The binder covers an exposed stretch of β-strand, and the surface beside it, on a DUF2141 domain-containing protein from Iodidimonas gelatinilytica. It is a nanobody, and it meets this surface mainly through its CDR3 loop.

Target sequence: MSLFCKVLAMTLMTAVALPATANAGAPIEARIVDLPSDDGNVFIMLCTREAYEKNIRDCMRAKIAPSGRSATHVFEDVAPGEYIIQAIHDANGNGKMDSKWYGKPKEAYGMSTNPEPRIGRPKFDDGVFQHGEEMQTFELVMRGGKRK

Starting design: QVQLQESGGGLVQAGGSLRLSCAASGGTSSIYEMGWFRQAPGKEREFVAASNTRSGRTYYADSVRGRFTISRDNAKNTVYLEMNSLKPEDTAVYYCAATPFELSDVSLTDLWDFWGQGTQVTVSS

All structures and changes in binding described here come from computation, not experiment. Residues are numbered sequentially along each chain rather than by an antibody scheme.

Initially, CDR3 pairs its backbone with target Arg61 and Lys63, while binder Tyr32 in CDR1 rests against target Met60 and Arg61. Each swap is made on the best design so far and compared with it.

## Design 1: position 104

Swapping serine 104 to valine in CDR3 gives far lower predicted affinity. Binder Ser104 makes a backbone hydrogen bond with target Lys63 and lies against Ile64, whereas the variant cannot be placed reliably. A branched, nonpolar side chain may fit poorly here.

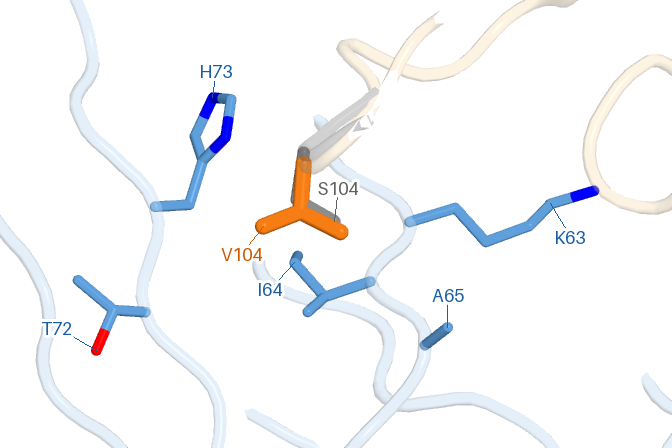
Serine 104 to valine, overlaid on the earlier pose, with the old side chain gray, the new one orange, and target residues including Lys63 and Ile64 blue. These views use one predicted model apiece and draw its polar contacts as dashes; the text counts only contacts that most of the models share.

## Design 2: position 111

With leucine 111 to glutamate in CDR3, the design underperforms the start by a wide margin in silico. Binder Leu111 rests against target Lys63 and hydrogen-bonds to it through its backbone. No dependable pose remains, suggesting that nonpolar contact with the lysine matters more here than an opposite charge.

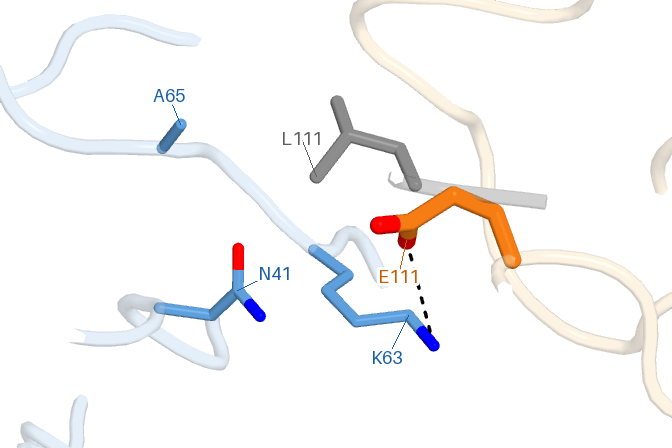
Leucine 111 to glutamate, with target Asn41, Lys63 and Ala65.

## Design 3: position 102

Changing glutamate 102 to proline in CDR3 lowers predicted affinity sharply. Binder Glu102 pairs with the backbone of target Arg61 and Lys63, contacts Ala62 and hydrogen-bonds to His73. Proline lacks both a backbone NH and a polar side chain, which probably explains the variant's uncertain placement.

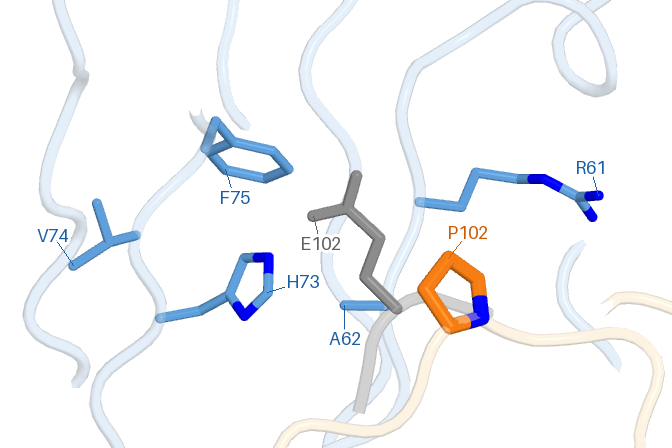
Glutamate 102 to proline, with target Arg61, Ala62 and His73.

## Design 4: position 113

The CDR3 swap of aspartate 113 to glycine underperforms heavily in silico. It removes the carboxylate that forms a salt bridge with target Lys63, and the modelled complex becomes unreliable. Glycine may also loosen the loop.

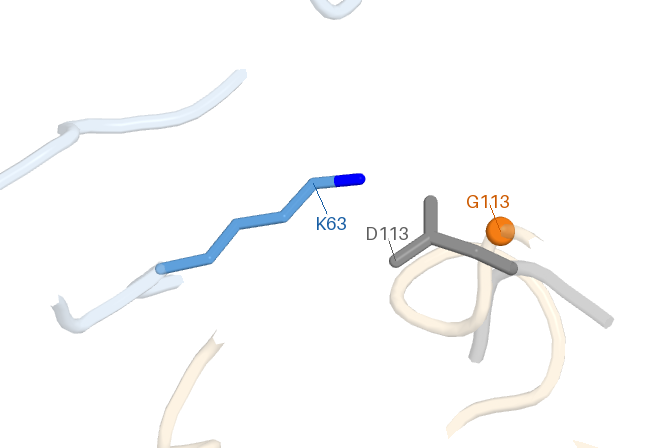
Aspartate 113 to glycine, with target Lys63.

## Design 5: position 113

Swapping aspartate 113 to threonine also leaves predicted affinity far lower, with no settled pose. Threonine is polar and less flexible than glycine, so the likely common cause is the missing negative charge beside target Lys63.

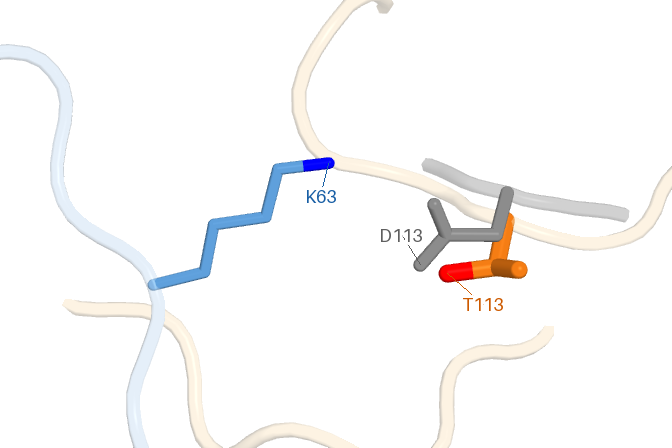
Aspartate 113 to threonine, with target Lys63.

## Design 6: position 103

With leucine 103 to tyrosine in CDR3, predicted affinity is far lower. Binder Leu103 only grazes target Lys63, so its contacts do not explain why the variant loses a clear pose. The larger ring might disturb the loop's shape.

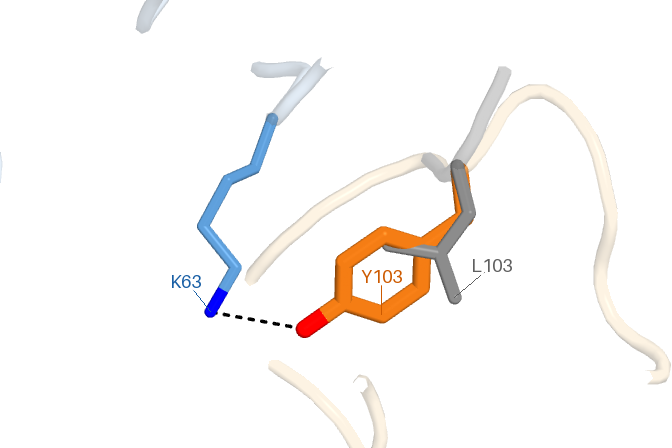
Leucine 103 to tyrosine, with target Lys63.

## Design 7: position 104

Changing serine 104 to arginine makes the design underperform greatly in silico. Serine's contacts with target Lys63 and Ile64 give way to an ill-defined complex. A long, positive side chain may be hard to accommodate beside this already basic strand.

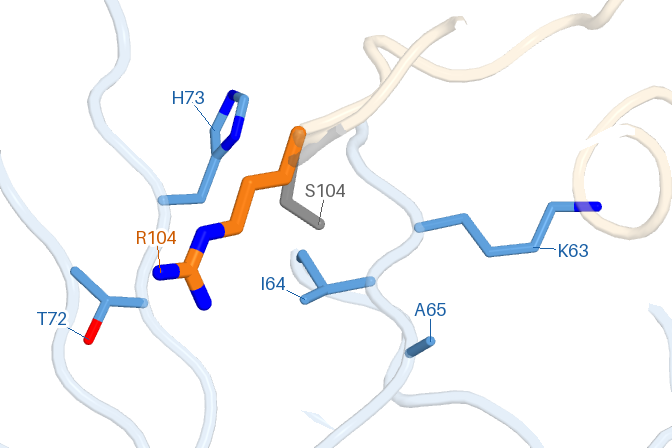
Serine 104 to arginine, with target Lys63, Ile64 and His73.

## Design 8: position 108

The swap of leucine 108 to threonine in CDR3 leaves predicted affinity about the same. Leucine brushes target Ala65, while threonine makes no lasting contact, so that touch appears to contribute little. The swap is not kept.

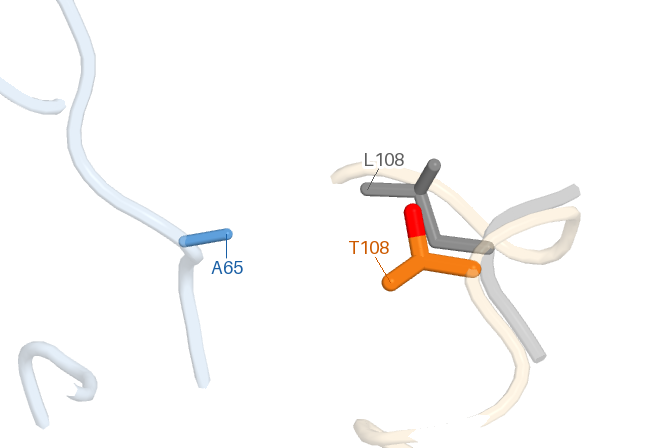
Leucine 108 to threonine, with target Ala65.

## Design 9: position 54

In CDR2, arginine 54 to tyrosine underperforms the start in silico. Binder Arg54 has only marginal contact with target Met60, and the variant's position on the target is uncertain. The contacts offer no clear explanation.

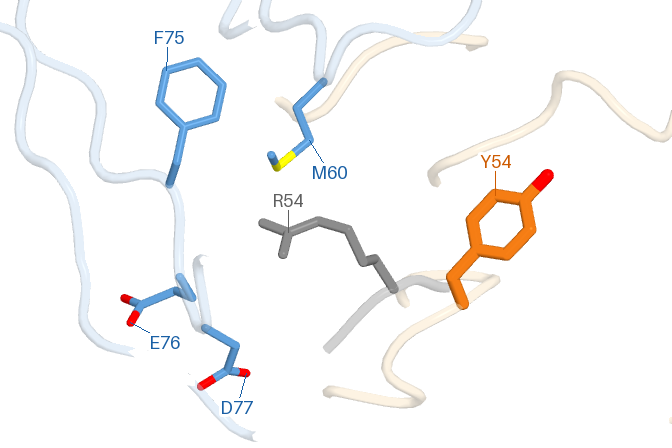
Arginine 54 to tyrosine, with target Met60, Glu76 and Asp77.

## Design 10: position 111

Swapping leucine 111 to valine lowers predicted affinity, though less than glutamate does. The pose is again unresolved. Valine keeps the nonpolar character but may be too short to lie against target Lys63 as leucine does.

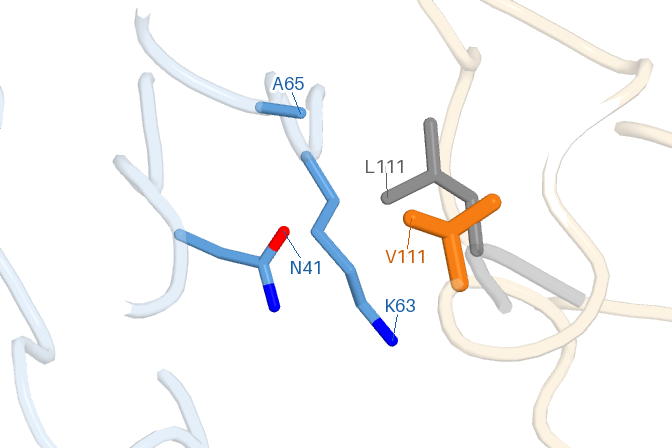
Leucine 111 to valine, with target Asn41, Lys63 and Ala65.

## Design 11: position 104

With serine 104 to alanine, predicted affinity is lower. Alanine should fit beside target Ile64 and could keep the backbone bond to Lys63, yet no reliable pose emerges. Small size alone seems insufficient, and polarity may matter.

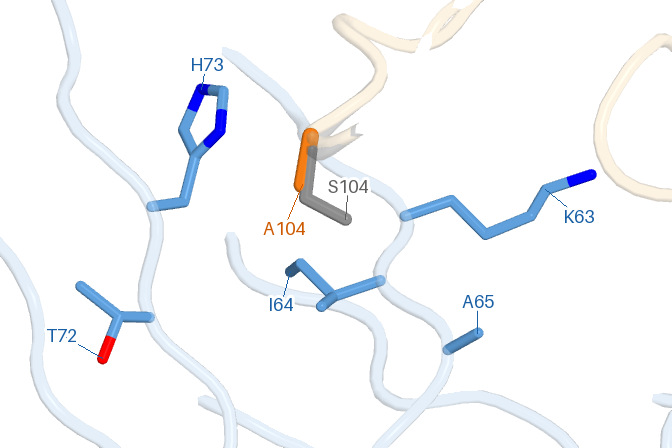
Serine 104 to alanine, with target Lys63, Ile64 and Thr72.

## Design 12: position 101

Changing phenylalanine 101 to serine in CDR3 causes a large fall in predicted affinity. The ring nestles against target Phe43, Arg61, Ala62, Lys63 and Met97. Small, polar serine probably leaves this patch uncovered, and the binder has no well-defined placement.

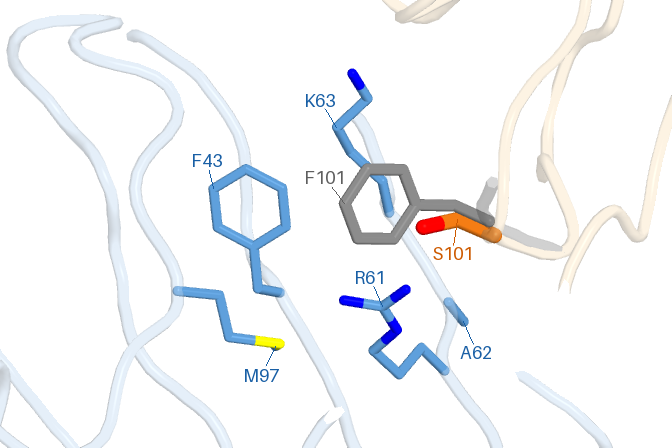
Phenylalanine 101 to serine, with target Phe43, Arg61, Lys63 and Met97.

## Design 13: position 101

The swap of phenylalanine 101 to leucine likewise underperforms severely in silico, without a trustworthy pose. Leucine is hydrophobic, so the patch around target Phe43 appears to need the size or flat face of an aromatic ring. The start remains the best design so far.

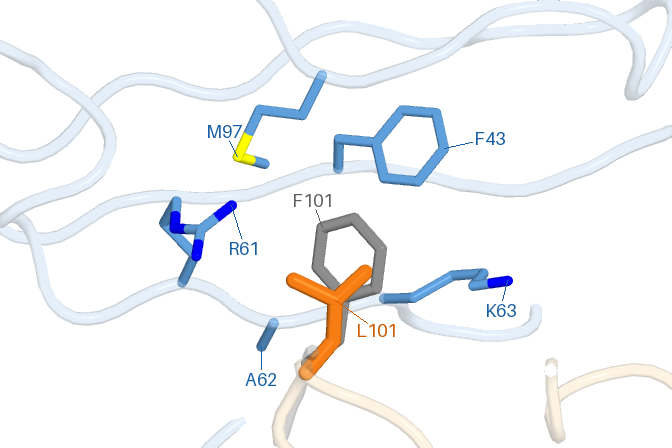
Phenylalanine 101 to leucine, with target Phe43, Arg61, Lys63 and Met97.

## Design 14: position 55

In CDR2, serine 55 to histidine outperforms the start in silico. Serine has no persistent target contact, whereas histidine reaches Glu76 and Asp77 in a target loop. Binder Glu102 also gains contact with target Phe75. The larger polar ring plausibly suits this acidic patch and widens the interface. The swap is carried forward.

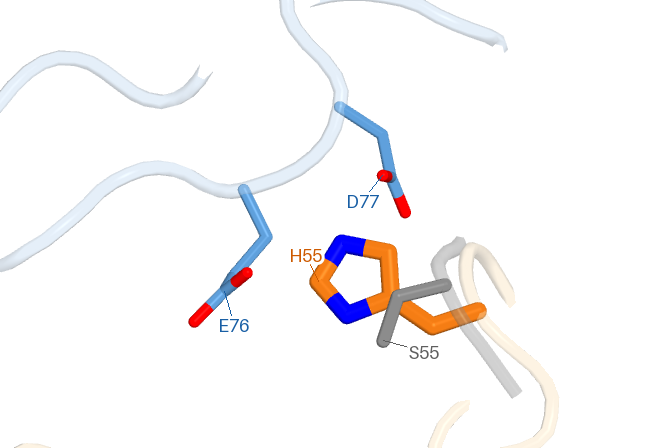
Serine 55 to histidine, with target Glu76 and Asp77.

## Design 15: position 104

Swapping serine 104 to glutamate gives lower predicted affinity than the best design so far. Glutamate still touches target Ile64 and adds a hydrogen bond to His73, but the backbone bond to Lys63 disappears. The new bond apparently does not offset the cost of a longer, charged residue.

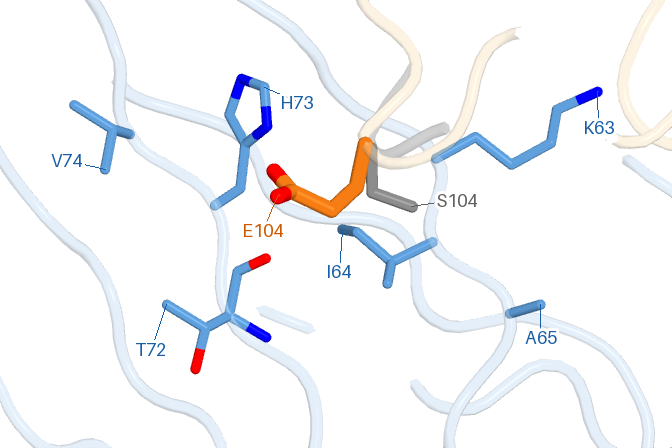
Serine 104 to glutamate, with target Lys63, Ile64 and His73.

## Design 16: position 100

With proline 100 to glutamate in CDR3, predicted affinity is higher. Proline skims target Arg61, and glutamate lightly touches both target Arg57 and Arg61. Elsewhere, the binder's own Arg57 gains a salt bridge with target Asp77, binder Tyr32 regains its initial hydrogen bond to the backbone of target Cys59, and binder Glu102 loses contact with target Phe75. Attraction to the target arginines, a freer backbone, or both may account for the gain. Glu100 is kept alongside His55.

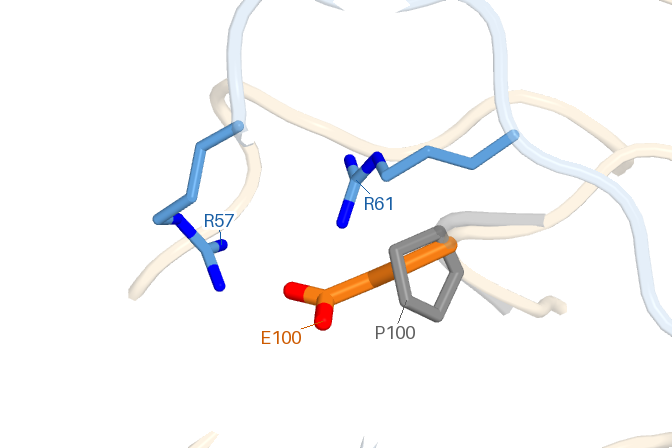
Proline 100 to glutamate, with target Arg57 and Arg61.

## Design 17: position 32

The CDR1 swap of tyrosine 32 to asparagine outperforms the best design so far in silico. Tyrosine's hydrogen bond to the backbone of target Cys59 is lost, and asparagine makes only glancing contact with target Arg61. These contacts do not explain the improvement. The swap is retained.

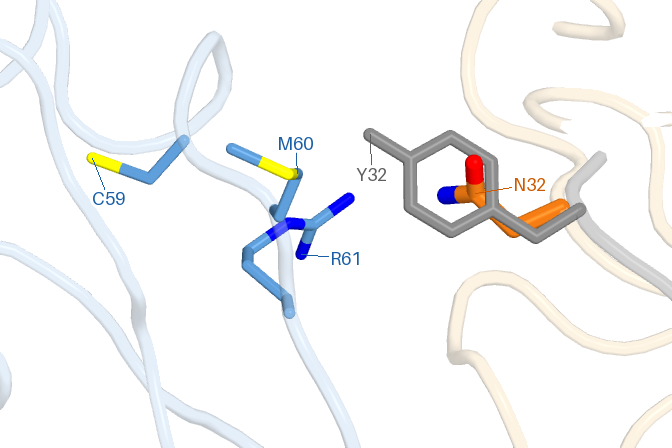
Tyrosine 32 to asparagine, with target Cys59, Met60 and Arg61.

## Design 18: position 104

Changing serine 104 to asparagine leaves predicted affinity essentially level. Both residues lie against target Ile64, and in this background neither shows the backbone bond to Lys63. A compact, neutral, polar side chain seems acceptable, although the other swaps here were made in different backgrounds. Serine stays.

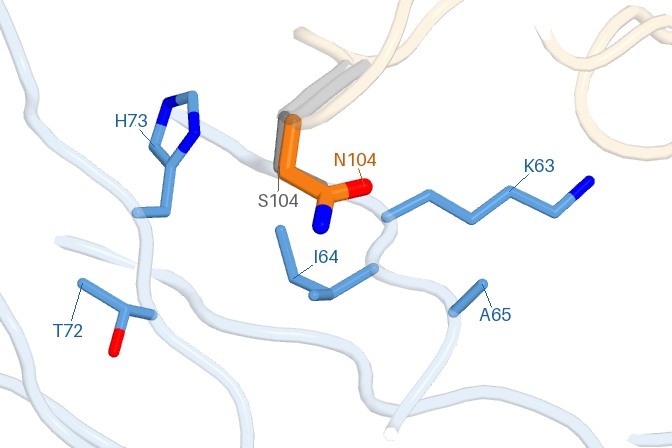
Serine 104 to asparagine, with target Lys63, Ile64 and His73.

## The resulting interface

The best overall is design 17, which combines serine 55 to histidine, proline 100 to glutamate and tyrosine 32 to asparagine. Its predicted affinity is far higher than that of the start, and its interface is modelled with confidence.

Final design: QVQLQESGGGLVQAGGSLRLSCAASGGTSSINEMGWFRQAPGKEREFVAASNTRHGRTYYADSVRGRFTISRDNAKNTVYLEMNSLKPEDTAVYYCAATEFELSDVSLTDLWDFWGQGTQVTVSS

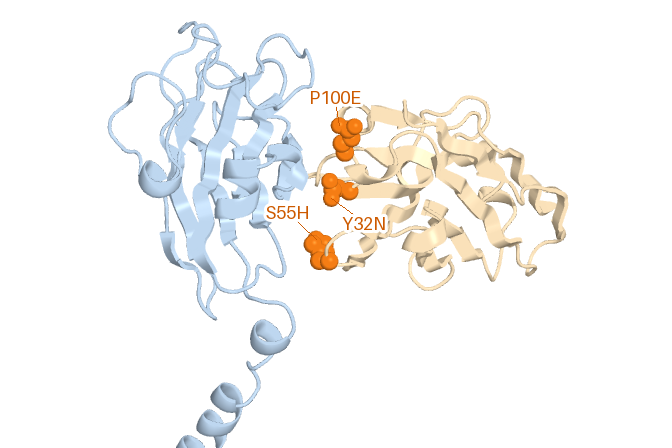
The whole final complex, with the target pale blue, the binder pale orange and the side chains that differ from the start as orange spheres.

The predictions favor a CDR3 that pairs with the target strand from Arg61 to Lys63. On the binder, this means an aromatic ring at 101 against target Phe43, and a glutamate at 102 that supplies backbone pairing and a bond to target His73. Target Lys63 is best met by a nonpolar leucine at 111 and a negative charge at 113. Position 104 prefers a compact, neutral, polar residue.

Around this core, the predictions favor complementary charge. Binder Arg54, His55 and Arg57 in CDR2 engage target Glu76 and Asp77 through hydrogen bonds to their backbone, close packing and salt bridges, respectively. Binder Glu100 sits near the target's arginines, and asparagine is preferred to tyrosine at 32.

The predictions argue against proline at 102, losing the ring at 101 or the charge at 113, shorter or acidic residues at 111, and nonpolar or charged residues at 104. They also disfavor tyrosine at 54 and 103, even though both positions start with little target contact.